# A nanobody against a Lactobacillaceae GTP cyclohydrolase

An aspartate, the last of three in a row on a helix, marked this site on a Lactobacillaceae GTP cyclohydrolase, with a loop and a β-strand alongside. The binder was a 117-residue nanobody. Every structure and binding effect described here was predicted by computation rather than measured.

Target sequence: MFESNHARYASYGTVAALPGEMIDAVWQIIDDDLQGLFPLANLLTFKLHNNQGQTTFEYVQTDDDQEVTLRAGFDTQFGYTPELPATVLAYDDGDSQIILLPSETAEH

Starting nanobody: EVQLVESGGGLVQPGGSLRLSCAASGGLNSSTRIGWFRQAPGKEREFVAAIRAGGGLTAYADSVKGRFTISADNSKNTAYLQMNSLKPEDTAVYYCAKRGSSNAFDWGQGTLVTVSS

A model of the two together, with the target as the first chain:
């Protein structure tokens, strides 16, 4: 899952809500840190937190009962604002990969 | 060729503590990721904790959160796993592993931790 040689996109909502460098950082976390550390599902959840004015991405993995099995925190130098989405998702359908907002999965 | 040597395993009573060490003969730099994994008899190897030696990444399996702490000392080229409040379920061979940004993990030989009354 999430091999970097596949086509990658960001949803309209994500492009409107996140600076491009934050979108790029989610892909870098997937490629450089998450790959090979533990098995990746086809839907990855990242929560954005205010860490003293800077943004921390928290990857959260759950089991089938929606219980958390692990958490990974990624501190960044990006400024945090309340306008940032609380959660972004990465989805891999086997051919394409997209970063999107939770509201965008419920649409279809 | 062994680049990682784990130590500190042993027999401990429930509620006890152990500190595992992972000496990395190839050294640690700011991009090195160090992970601890464990394998109980008849089970698959499972993730325990990970850290980036230069900072900015810390990860824990939820089953050990609050009880285990991963750390690294770059000046000694060593990573540590502090294990507190040990339970029989923590009994396993514990493996240290390291990698750079996109490389596969290099694995140590493992150290046995037995938690039993």
């Amino acid at each position: 899952m999430f091999e970097s040689n596949h086509a990658r996109y960001a949803s309209y909502g994500t492009v409107a809500a996140l600076p491009g460098e934050m979108i790029d950082a989610v892909w870098q976390i997937i490629d450089d840190d998450l790959q090979g550390l533990f098995p990746l599902a086809n839907l990855l959840t990242f929560k954005l937190h205010n860490n003293q004015g800077q943004t921390t991405f928290e990857y959260v993995q759950t089991d089938d009962d929606q219980e958390v099995t692990l958490r990974a925190g990624f501190d960044t130098q990006f400024g945090y604002t309340p306008e940032l989405p609380a959660t972004v998702l990465a989805y891999d359908d086997g051919d394409s990969q997209i970063i999107l907002l939770p509201s965008e999965t419920a649409e279809h | 060729e062994v680049q990682l040597v784990e130590s500190g395993g042993g027999l401990v009573q429930p509620g006890g503590s152990l500190r595992l060490s992972c000496a990395a003969s190839g050294g640690l730099n700011s991009s090195t990721r160090i992970g601890w994994f464990r394998q109980a008899p008849g089970k698959e190897r499972e993730f325990v904790a990970a850290i980036r030696a230069g900072g900015g990444l810390t990860a824990y399996a939820d089953s050990v959160k609050g009880r285990f702490t991963i750390s690294a000392d770059n000046s000694k080229n060593t990573a540590y796993l502090q294990m507190n409040s040990l339970k029989p379920e923590d009994t396993a061979v514990y493996y240290c592993a390291k990698r750079g940004s996109s490389n596969a993990f290099d694995w140590g030989q493992g150290t046995l931790v037995t938690v039993s009354s």

Numbering runs sequentially along each chain, without an antibody numbering scheme. Initially, the binder's Arg33 and Arg52 formed salt bridges with target Asp33, and its Arg99 hydrogen-bonded to the backbone of target Asp32 and Gln35. Binder CDR2 and the following framework paired, backbone to backbone, with the target's Thr69–Asp75 strand. The binder's Ala50, Phe47 and Phe105 covered the target's Gly36–Phe38 loop.

## CDR2 and the acidic helix

G56T+L57F+R99Q+S102R was expected to improve binding and became the current lead. The binder's Thr56 added packing against target Asp75, and its Phe57 reached target Leu37 as well as Asp33 and Phe74. In CDR3, Gln99 lost the arginine's hydrogen bonds, while Arg102 gained one to target Ser4. The binder's Arg33 traded its salt bridge for backbone hydrogen bonds to target Asp33 and Gln35. No single mutation could be credited.

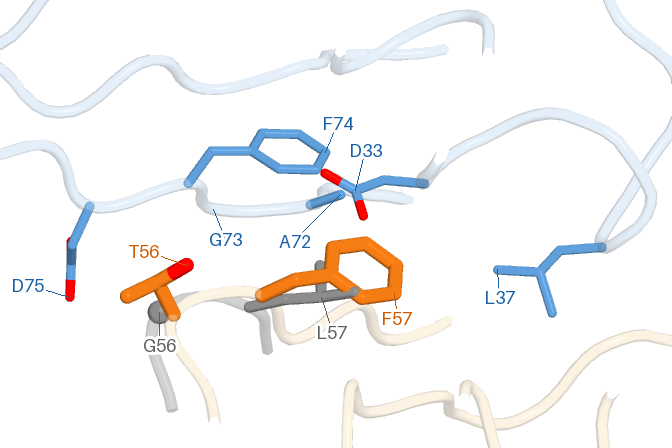
L57F and G56T near target Asp33, Leu37, Phe74 and Asp75, with old side chains gray, new ones orange and target residues blue. Each close-up shows one of several predicted models, with close polar atoms joined by dashes; some don't hold up in repeat predictions, and the text doesn't count them.

With F57E, predicted affinity fell sharply. No reliable complex emerged, probably because a carboxylate had replaced a ring lying between the target's hydrophobic Leu37 and Phe74 and its acidic Asp33.

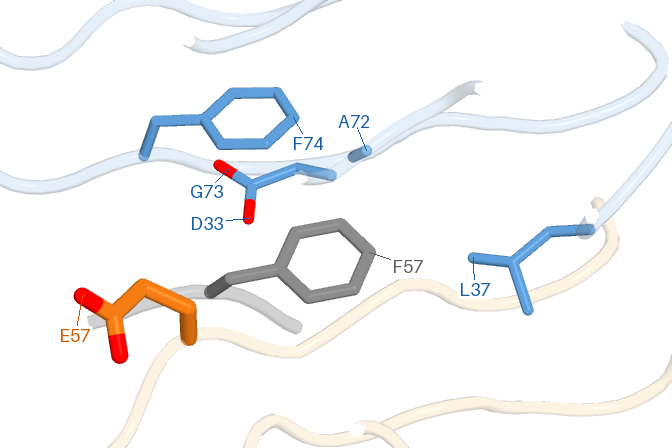
F57E overlaid on the lead's pose, near target Asp33, Leu37 and Phe74.

R33N+T58N+A59W+F105S appeared highly detrimental to predicted binding. The variant could not be placed with confidence. It removed the binder's Arg33 and Phe105, both in contact with target Leu37, and put a bulky tryptophan where alanine had met target Ala72. Any of these could have contributed.

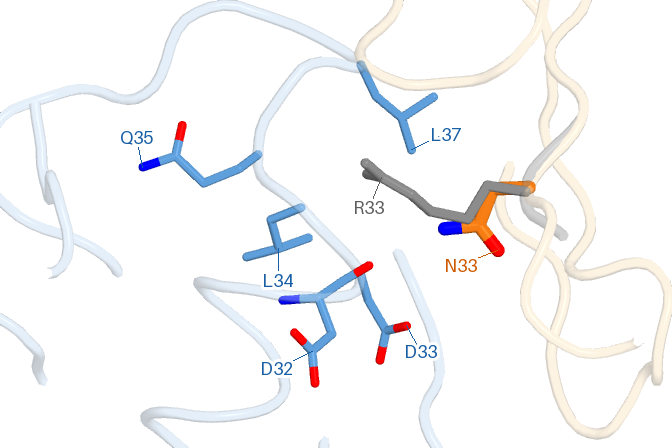
R33N superimposed on the lead's pose, near target Asp32, Asp33, Gln35 and Leu37.

Modelled binding after R52Y was far worse than that of the current lead. The binder's Arg52 had hydrogen-bonded to the target's Asp32 backbone and formed a salt bridge with Asp33. A neutral tyrosine cannot supply that charge, which may explain why no dependable pose was found.

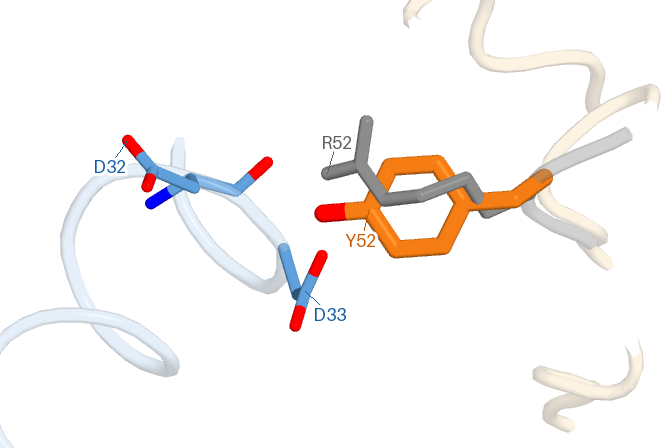
R52Y on the lead's pose, beside target Asp32 and Asp33.

T56I+F57Y+T58D greatly decreased the binder's predicted affinity. Its position on the target became uncertain. Tyr57 would have brought a hydroxyl into partly hydrophobic surroundings, and Asp58 is a poorer strand former than the threonine that had paired with target Gly73.

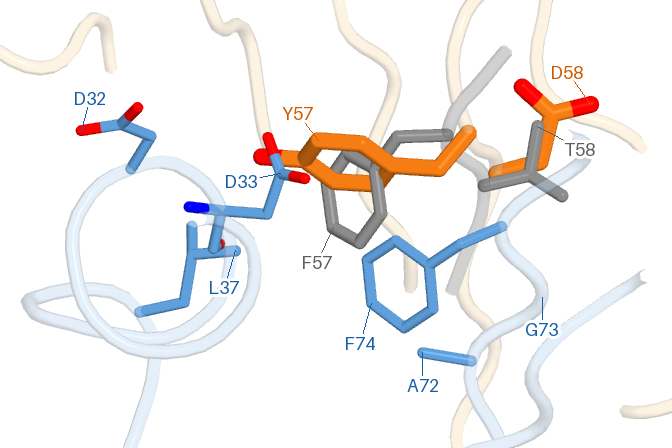
F57Y and T58D overlaid on the lead's pose, near target Asp33, Leu37, Gly73 and Phe74.

In the model, the T56Y variant looked neither better nor worse than the current lead. Binder residue 56 kept its backbone hydrogen bond to target Asp75 but lost the packing there, suggesting that this packing was dispensable. Thr56 stayed.

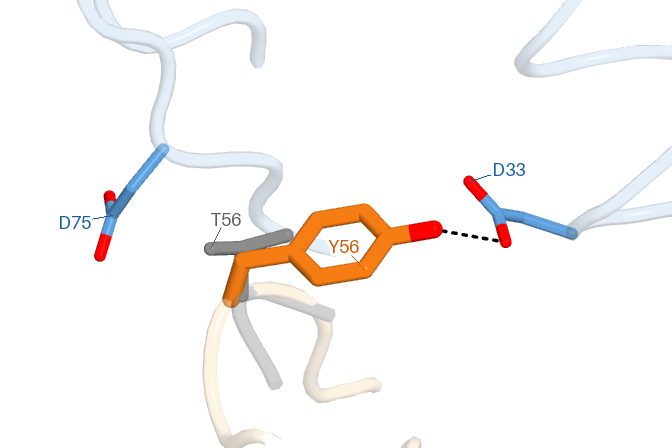
T56Y with target Asp33 and Asp75.

R52S+F57N+T58G was expected to weaken binding severely. No convincing complex was obtained. The binder had given up both the charge facing target Asp33 and the ring against Leu37 and Phe74, and glycine may have loosened its pairing with the strand.

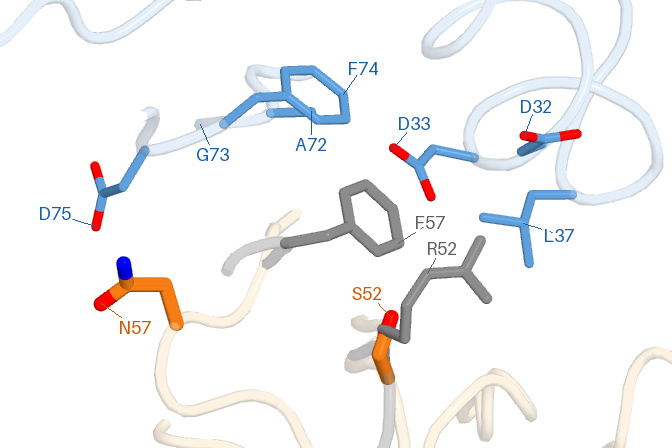
F57N and R52S on the lead's pose, near target Asp32, Asp33, Leu37 and Phe74.

## CDR1 and the Leu37 loop

When the binder carried R33V+I34V+T56S+F105L, its computed affinity fell. Its Val33 still touched target Leu37 but could not reproduce arginine's hydrogen bonds to the backbone of Asp32, Asp33 and Gln35. The binder's Gln99 picked up the Asp32 bond, and Leu105 still lay against the loop. However, Ala50 lost contact with target Leu37 and Ser56 no longer packed against target Asp75. Binder residue 34 made no lasting contact in either form.

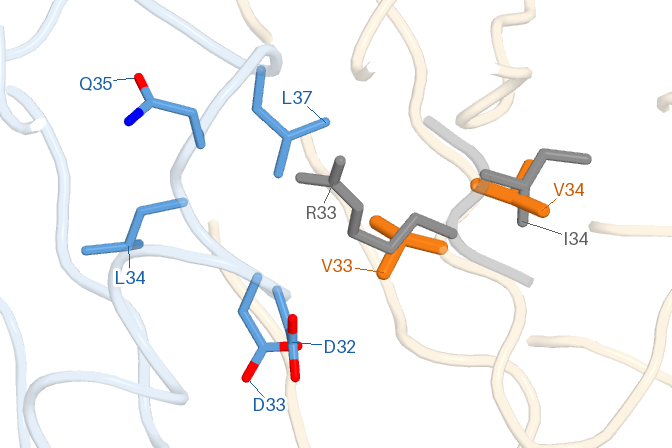
R33V and I34V near target Asp32, Asp33, Gln35 and Leu37.

R33V+T58I+N103T+F105L appeared detrimental to modelled binding. The binder again lost Arg33's hydrogen bonds, with Gln99 this time reaching the target's Gln35 backbone. Its Ile58 preserved the pairing with target Gly73, but Leu105 only grazed the loop and Thr103 lost asparagine's faint contact with it.

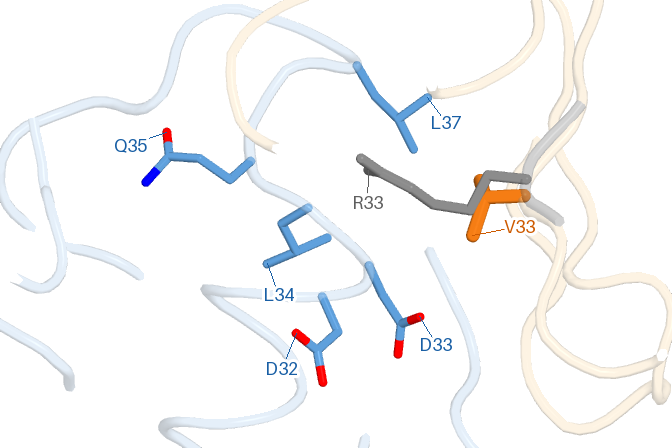
R33V beside the target's Asp32–Gln35 stretch and Leu37.

Predicted binding after R33V alone was far below that of the current lead. Valine retained only the contact with target Leu37, and no other binder residue took over the hydrogen bonds. The target's backbone carbonyls apparently needed a donor, and Gln99's partial substitution may have softened the loss in the preceding two variants.

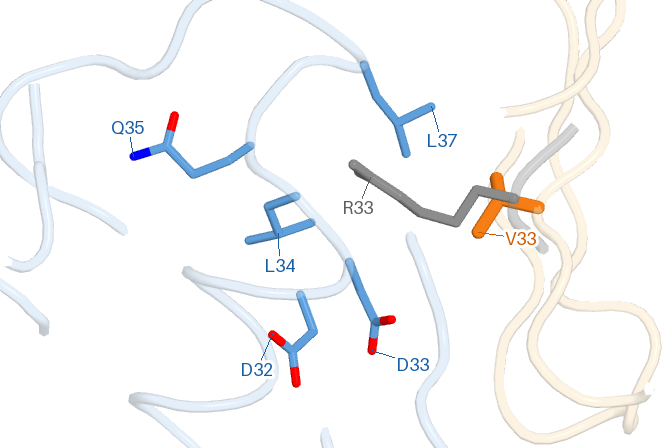
R33V with target Asp32, Asp33, Gln35 and Leu37.

## The strand around Phe74 and Asp75

T56F+F57W+N103I strongly decreased computed affinity. No trustworthy pose remained. Tryptophan may have been too large for the space that binder Phe57 occupied among target Asp33, Leu37 and Phe74, although its effect was not isolated.

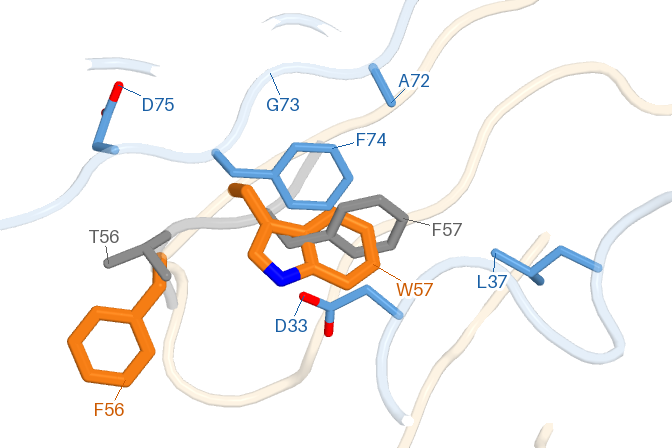
F57W and T56F overlaid on the lead's pose, near target Asp33, Leu37, Phe74 and Asp75.

The R33A+F57Y+T58E+A59S variant looked like a much worse binder in the prediction. Its placement was unresolved. It lacked the hydrogen bonds of binder Arg33, added a negative charge near an acidic site, and made the side chains facing target Ala72 and Phe74 more polar.

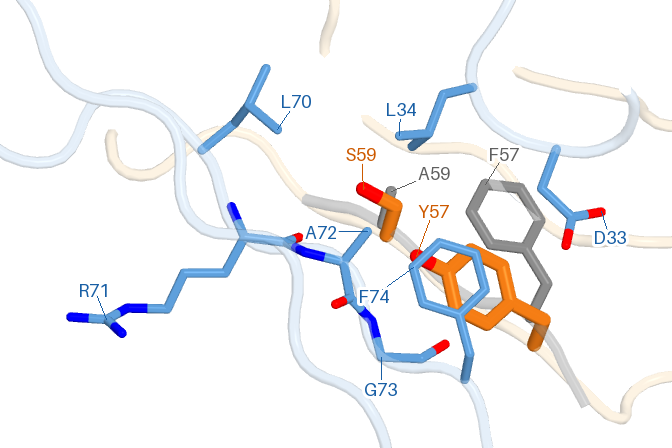
F57Y and A59S on the lead's pose, near target Leu37, Ala72 and Phe74.

T56L was expected to improve binding, and this variant became the current lead. The binder's Leu56 kept the backbone hydrogen bond to target Asp75 and lost threonine's packing, just as tyrosine had. The contacts did not explain the gain.

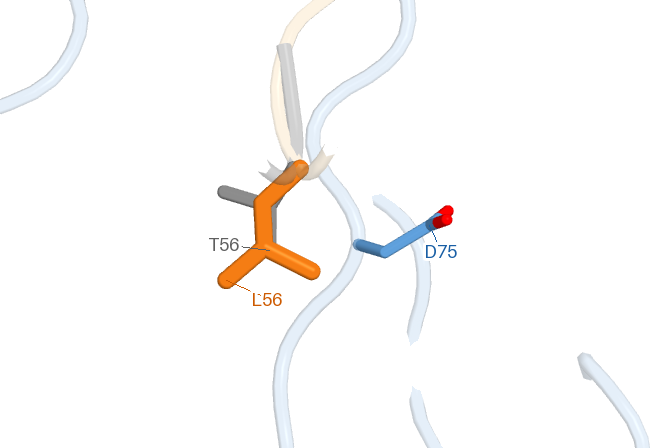
T56L beside target Asp75.

With L56I+T58I+N103Y+F105W, predicted affinity dropped. Both binder isoleucines maintained the backbone bonds to the strand, and Tyr103 rested against target Gln35 as asparagine had in the current lead. The binder's Trp105 covered target Gly36 and Leu37 and even added a hydrogen bond to the Gly36 backbone. These contacts offered no clear reason for the decline.

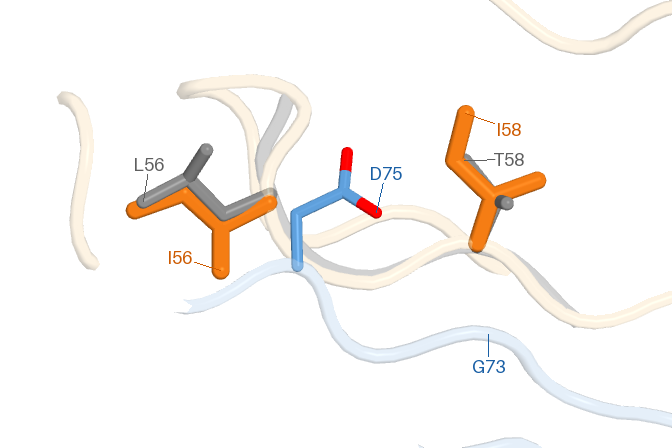
L56I and T58I opposite target Gly73 and Asp75.

## CDR3 and the backbone around Gln35

L56T+Q99K+N103T appeared very detrimental to computed binding. The binder's Thr56 kept its backbone bond but reversed the earlier favorable mutation. Its Thr103 lost contact with target Gln35, and Lys99 merely brushed target Gln35 and Gly36, leaving its charge without an evident partner.

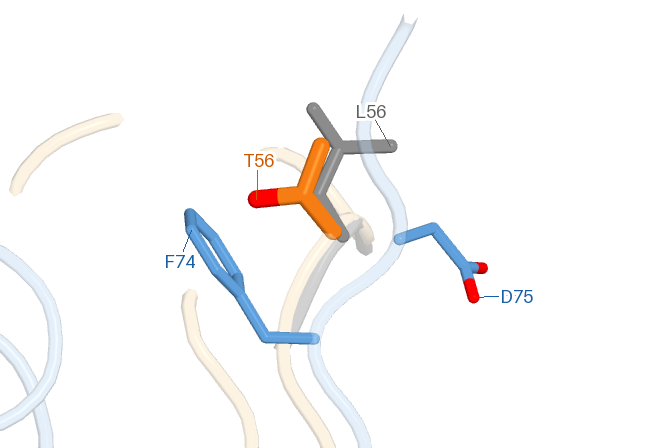
L56T near target Phe74 and Asp75.

Modelled binding after F105L was worse than that of the current lead. Phenylalanine had covered target Gly36 and Leu37, whereas the smaller leucine only skimmed Gly36. The binder's Arg33 gained contact with Leu37, apparently without making up for the lost surface.

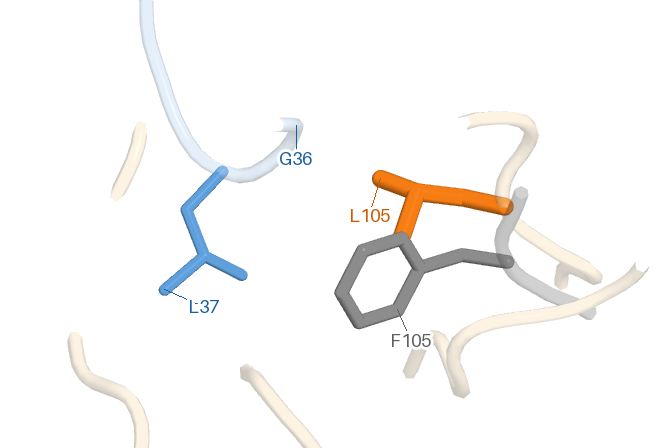
F105L beside target Gly36 and Leu37.

Q99K alone greatly decreased predicted affinity. Yet the binder's Lys99 gained a hydrogen bond to the target's Gln35 backbone, where glutamine had made no stable contact. Binder Arg33 already bonded to that backbone, so two positive side chains may have been competing for one spot.

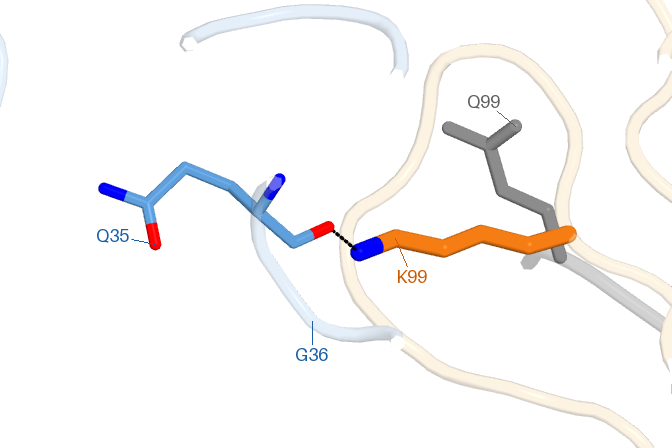
Q99K near target Gln35 and Gly36.

The R33V+Q99K+F105L variant looked like a better binder in the model and became the current lead. The binder's Lys99 took over Arg33's hydrogen bonds to the backbone of target Asp32, Asp33 and Gln35. Its Val33 lay against target Leu37, while Leu105 touched the loop lightly. Each mutation had been unfavorable alone, so removing arginine probably freed the site for lysine. Whether Leu105 helped was not established.

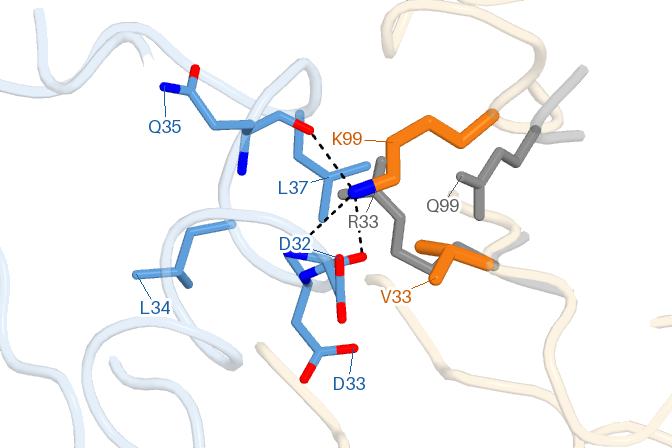
R33V and Q99K near target Asp32, Asp33, Gln35 and Leu37.

## The whole interface

That last variant was the best overall, with a confidently modelled interface and far better predicted binding than the start. Relative to the starting nanobody, it carried R33V+G56L+L57F+R99K+S102R+F105L.

Final nanobody: EVQLVESGGGLVQPGGSLRLSCAASGGLNSSTVIGWFRQAPGKEREFVAAIRAGGLFTAYADSVKGRFTISADNSKNTAYLQMNSLKPEDTAVYYCAKKGSRNALDWGQGTLVTVSS

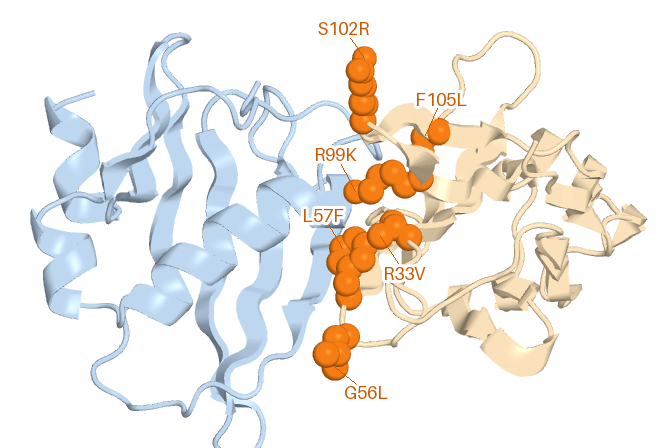
The final complex, with the target pale blue, the binder pale orange and side chains that differ from the start as orange spheres.

The predictions favored a single positive hydrogen-bond donor for the backbone of target Asp32, Asp33 and Gln35. Binder Arg33 served when paired with Gln99, and Lys99 did better in the company of Val33 and Leu105. Binder Arg52 supplied a separate salt bridge to target Asp33.

Target Leu37 called for hydrophobic cover, provided by binder Val33, Phe37, Ala50 and Phe57, with binder Phe47 against target Phe38 and Leu70. Phe57 also reached target Ala72 and Phe74, and every variant replacing it fared far worse, although only glutamate was tested alone. Along the strand, the favored design kept backbone pairing through binder Leu56, Thr58, Tyr60 and Asp62, with a small Ala59 against target Ala72 and a salt bridge from Asp62 to target Arg71.

The predictions argued against an acid at binder position 57, replacing Arg52, and shrinking Phe105 on its own. They also disfavored removing Arg33 without a replacement donor, or adding Lys99 while Arg33 remained, so positions 33 and 99 were best designed together.